# Reading a nanobody interface, one side chain at a time

Our target is a CdiI immunity protein domain-containing protein from Micromonosporaceae.

Target sequence: MREQNAEPAIDVVRAFLGFKVADAEDLDEIRADLRQTAQVSTRKLRRELAAFEAVLADPPPGELARMVAGEGNWVLDDPSDAAAVAFLGQLAQILRETLDETN

Starting nanobody, numbered sequentially along the chain: QVQLVESGGGLVQAGGSLRLSCAASGRSVDDYFIGWFRRAPGKEREFVATIYVMYGSTFYTDSVKGRFTISRDHAKNTVSLQMNSLRPEDTAVYYCAAIGFSSGGPTGDGYTYWGQGTRVTVSA

Every structure and binding outcome here is a computed prediction, and nothing has been measured.

## 1. D31N

We begin in CDR1 with D31N, a large predicted gain. The starting nanobody cannot be placed reliably on the target, whereas this design settles into position, with N31 hydrogen-bonded to the target's helical Q93. Asparagine keeps the size of aspartate, drops the charge and adds a hydrogen-bond donor, which may suit that neighbour. We carry D31N forward as our reference, the best design so far, which changes only when another beats it.

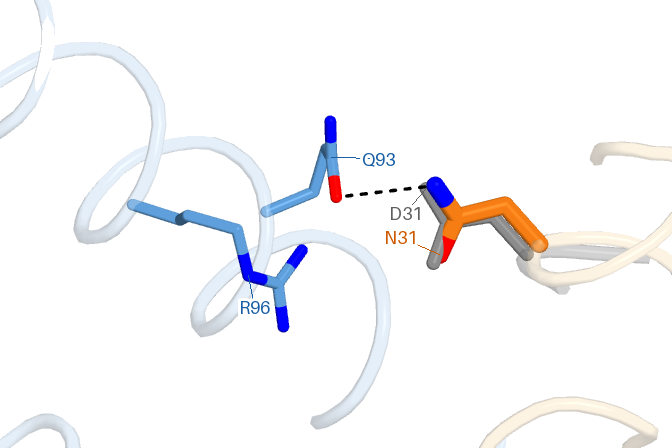
D31N beside target Q93 and R96, with the old side chain gray, the new one orange and target residues blue. Dashes in these pictures mark polar contacts in a single prediction; the text follows the consensus of the predictions, so the two can differ.

## 2. F33I

Two residues along, F33I gives a large predicted loss. In the reference, F33 rests against the target's A86, and with isoleucine the model no longer finds a dependable binding arrangement. Alanine leaves a low spot on a helix surface, which a flat ring may cover better than a shorter, branched chain.

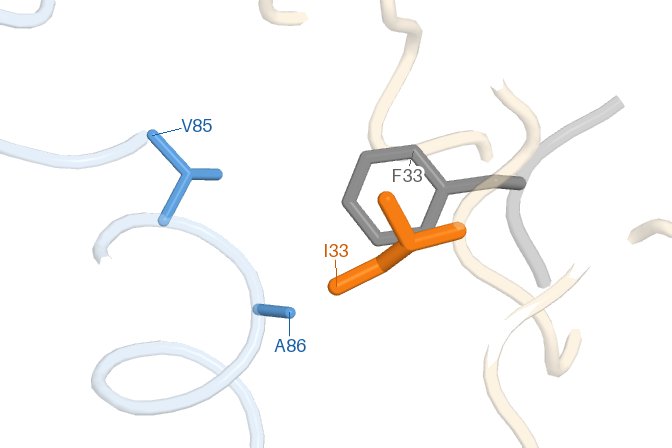
F33I with target V85 and A86.

## 3. M54F

Over in CDR2, M54F is predicted to be strongly deleterious. M54 lies against the target's R96, but phenylalanine finds no consistent partner. A flexible methionine can plausibly follow the long arginine side chain in a way that a rigid ring cannot.

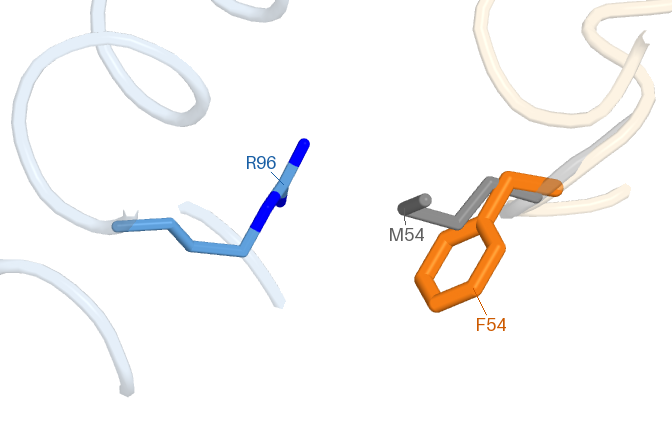
M54F with target R96.

## 4. F101I

Now to CDR3, where F101I brings a large predicted gain. Phenylalanine contacts the target's Q90, while isoleucine meets both G89 and Q90. Elsewhere, binder Y55 gains a hydrogen bond to target E53, and binder S102 comes to rest on Q90. Glycine leaves the helix backbone exposed, so a more compact hydrophobic group may nestle there and let neighbouring loops seat better. The reference becomes D31N+F101I.

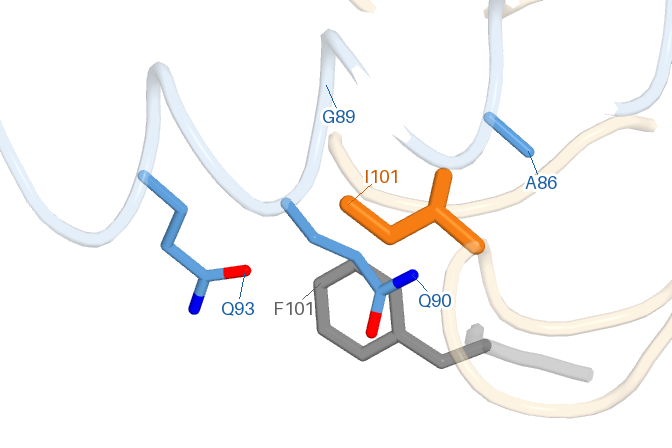
F101I with target A86, G89, Q90 and Q93.

## 5. F59M

For F59M, in CDR2, we get a predicted loss. The ring spans the target's D81, A82 and V85, and methionine keeps only the latter two. Binder F33 picks up target V85 and binder T107 picks up A82, but binder P106 loses A83. This reshuffling apparently fails to replace a broad aromatic face against the helix.

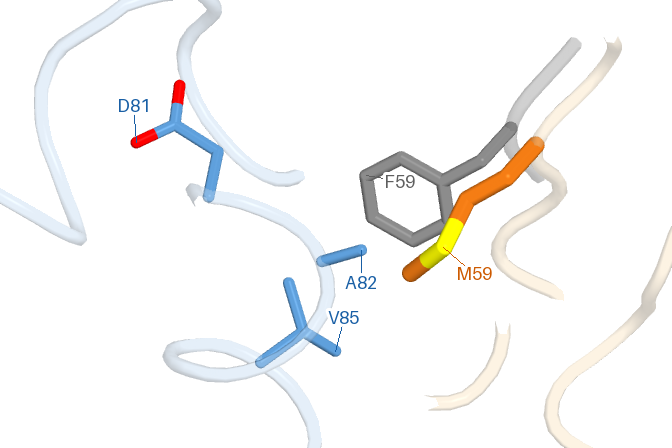
F59M with target D81, A82 and V85.

## 6. N31Y

Back in CDR1, N31Y is predicted to be highly deleterious. In the current reference, N31 only grazes the target's Q93. Tyrosine leans on Q93 and adds a hydrogen bond to target R96. That looks like a richer interface, so the contacts do not explain the loss.

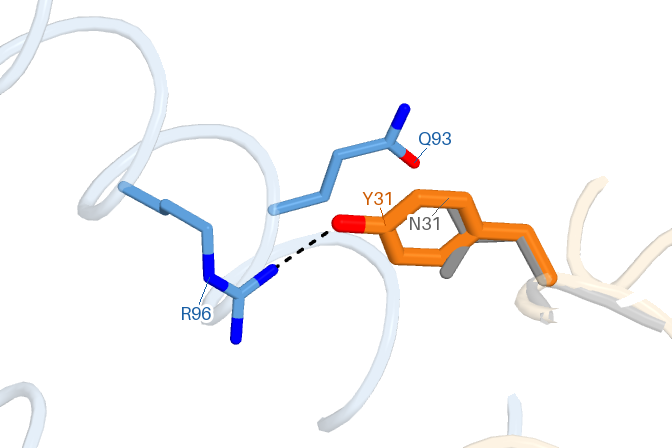
N31Y with target Q93 and R96.

## 7. Y52L

A large predicted loss follows from Y52L in CDR2. Tyrosine bridges the target's L56 on one helix and V85 and G89 on another. Leucine merely brushes L56 and V85, and the hydrogen bond from binder Y55 to target E53 disappears. Being hydrophobic seems insufficient here without the reach of the ring.

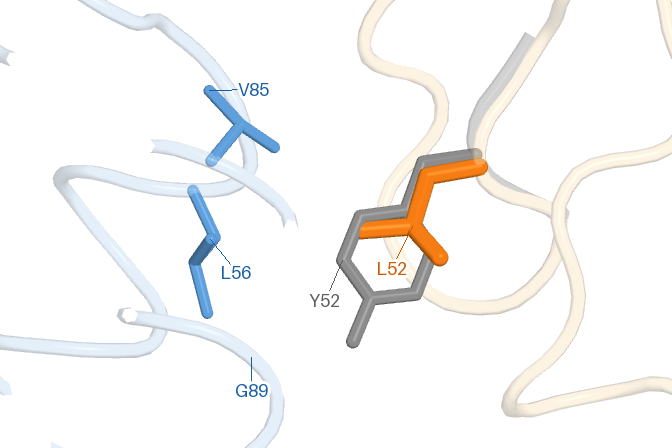
Y52L with target L56, V85 and G89.

## 8. F59Y

F59Y adds just a hydroxyl and is predicted to be deleterious. The ring still meets the target's D81 and A82 but gives up V85, and binder S57 loses its hydrogen bond to the backbone of target L56. Accommodating the polar tip may shift this stretch of CDR2.

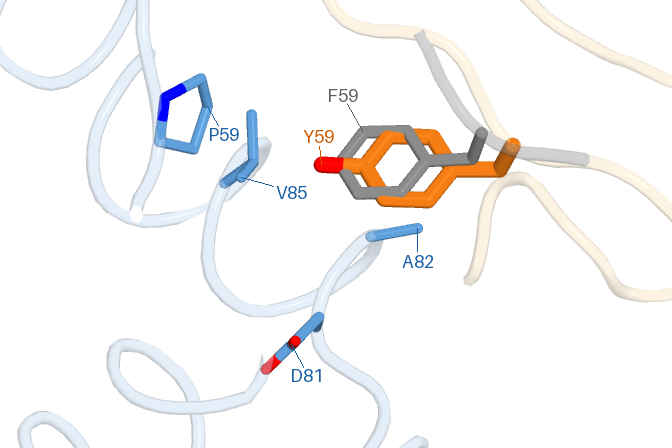
F59Y with target P59, D81, A82 and V85.

## 9. Y55R

With Y55R, also in CDR2, the predicted loss is large. Consider what the tyrosine does: it hydrogen-bonds to the target's E53 and R96 while lying against E53 and L56. The arginine design has no reliable placement at all. You might expect a salt bridge to E53, but the substitution removes the ring and would bring a positive charge near R96, and either could matter.

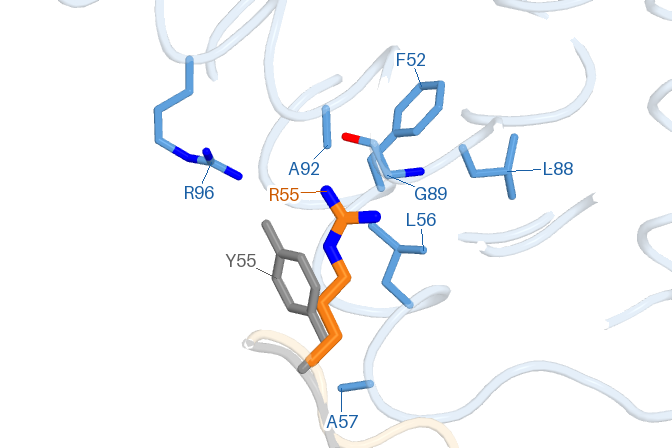
Y55R laid onto the reference's pose, with target F52, L56, A57, L88, G89, A92 and R96.

## 10. S102R

In CDR3, S102R comes out as a predicted loss. Both side chains contact the target's Q90, but arginine also puts its charge near the target's R31. Repulsion between the two is a reasonable explanation.

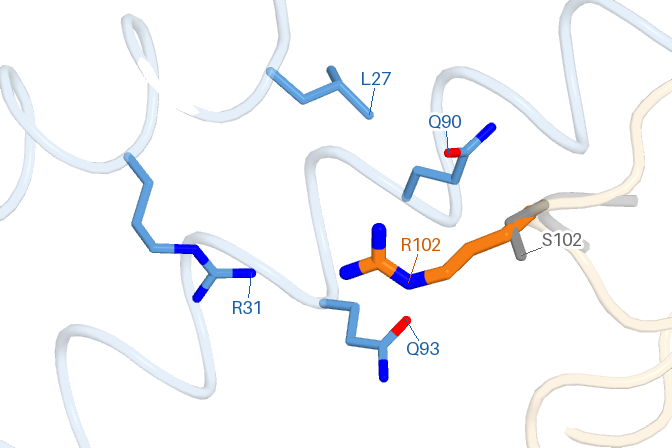
S102R with target L27, R31, Q90 and Q93.

## 11. I101S

Next door, I101S is predicted to be strongly deleterious. Isoleucine sits against the target's G89 and Q90, whereas serine only skims A86 and Q90, and binder Y55 loses its hydrogen bond to target E53. Taken with phenylalanine, this suggests a site for a medium-sized hydrophobic group, with serine too small and polar.

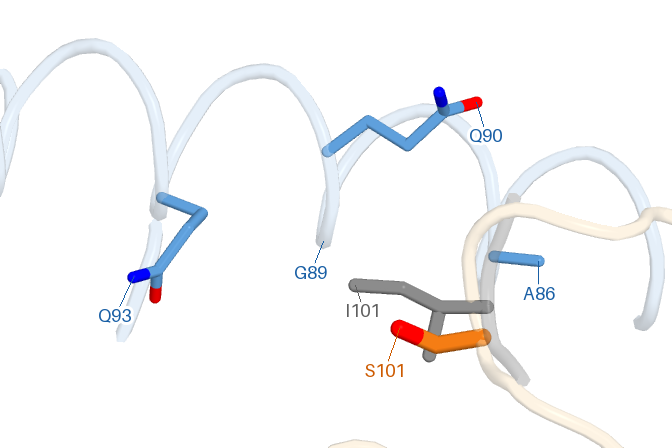
I101S with target A86, G89, Q90 and Q93.

## 12. Y52I

Y52I produces a large predicted loss. Where tyrosine reaches across the target's L56, V85 and G89, isoleucine leaves us without a trustworthy model of the complex. Both branched aliphatic residues therefore fall well short, which supports the idea that this position needs a longer, flatter side chain.

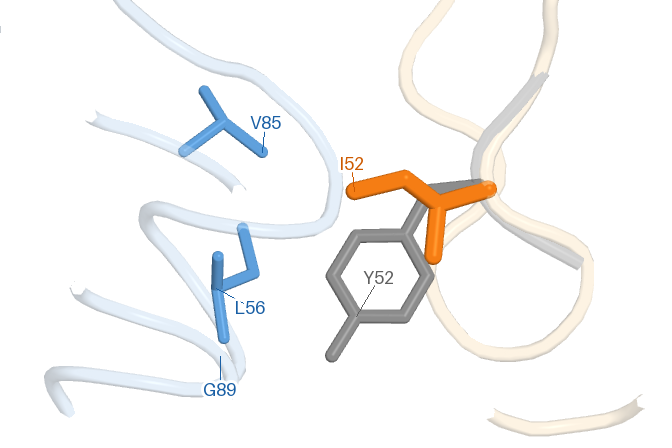
Y52I laid onto the reference's pose, with target L56, V85 and G89.

## 13. F33W

Enlarging a CDR1 ring with F33W is predicted to be highly deleterious. Tryptophan keeps phenylalanine's contact with the target's A86 and adds V85. But look at its neighbours: binder Y52 loses V85, and binder I101 and S102 both lose target Q90. The extra bulk seems to win room at the expense of the other loops.

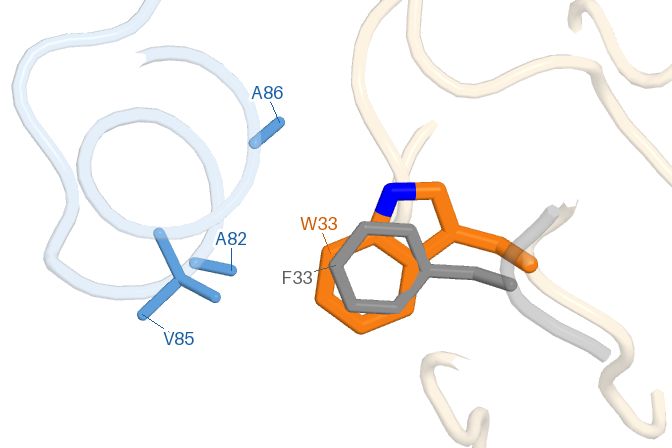
F33W with target A82, V85 and A86.

## 14. S57Q

S57Q, in CDR2, gives a predicted loss. Serine hydrogen-bonds to the backbone of the target's L56 and rests on P59. Glutamine keeps both interactions and adds a bond to the backbone of target A57, so the contacts alone do not account for the result. Holding a longer, flexible chain in place may carry a cost.

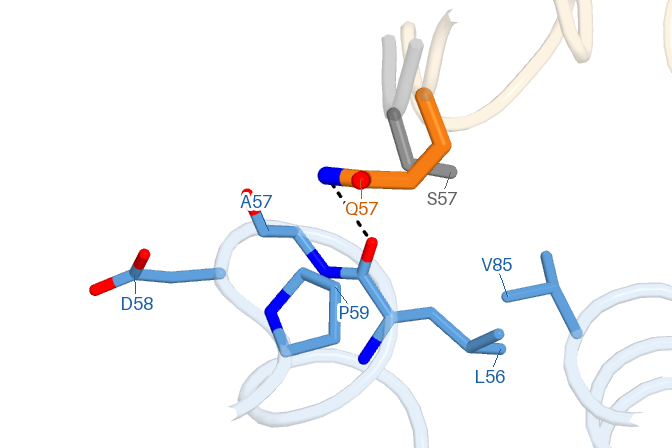
S57Q with target L56, A57, D58, P59 and V85.

## 15. Y55F

Removing a hydroxyl with Y55F is predicted to be deleterious. The ring stays against the target's E53 and L56, but the hydrogen bonds to E53 and R96 are gone. The penalty is smaller than with arginine, suggesting that ring and hydroxyl each contribute.

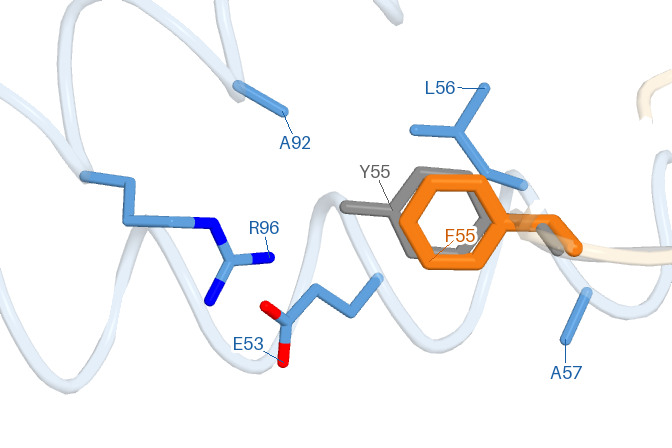
Y55F with target E53, L56, A57, A92 and R96.

## 16. S57G

The outcome for S57G is a predicted loss. Without serine's side chain, the hydrogen bond to the backbone of target L56 vanishes, leaving only glancing contact with L56 and P59. Binder Y55 also loses its bond to target E53. Serine may be just long enough to anchor this loop, without glutamine's extra flexibility.

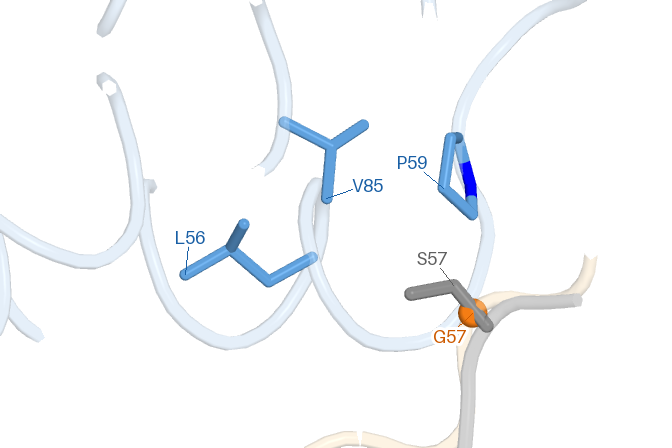
S57G with target L56, P59 and V85.

## What this target wants from a binder

The best design in the series is D31N+F101I, with a confidently modelled interface and a large predicted gain over the start.

Its sequence: QVQLVESGGGLVQAGGSLRLSCAASGRSVDNYFIGWFRRAPGKEREFVATIYVMYGSTFYTDSVKGRFTISRDHAKNTVSLQMNSLRPEDTAVYYCAAIGISSGGPTGDGYTYWGQGTRVTVSA

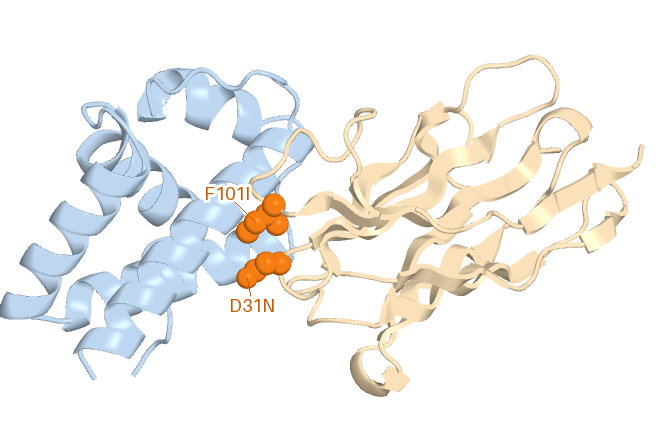
The whole final complex, with the target pale blue, the binder pale orange and the substituted side chains N31 and I101 as orange spheres.

So what should we take away? The predictions favor aromatic rings laid across the target's helices: binder F33 on A86, binder Y52 across L56, V85 and G89, and binder F59 over D81, A82 and V85. In CDR3, they favor a compact hydrophobic residue at 101 against target G89 and Q90. Binder P106 also covers target A82 and A83, though no design varies it.

For polar contacts, they favor tyrosine at binder position 55, bonding to target E53 and R96, and serine at 57, bonding to the backbone of target L56. Around these, the preferred binder residues are a small neutral amide at 31, a flexible methionine at 54 and serine at 102.

The predictions argue against swapping the binder's interface rings for non-aromatic chains, enlarging those at 33 and 59, adding rings at 31 or 54, trimming 57 to glycine or 101 to serine, and placing arginine near the target's R31 or R96. And because a side chain can gain contacts while the design gets worse, judge each substitution by how the whole interface responds.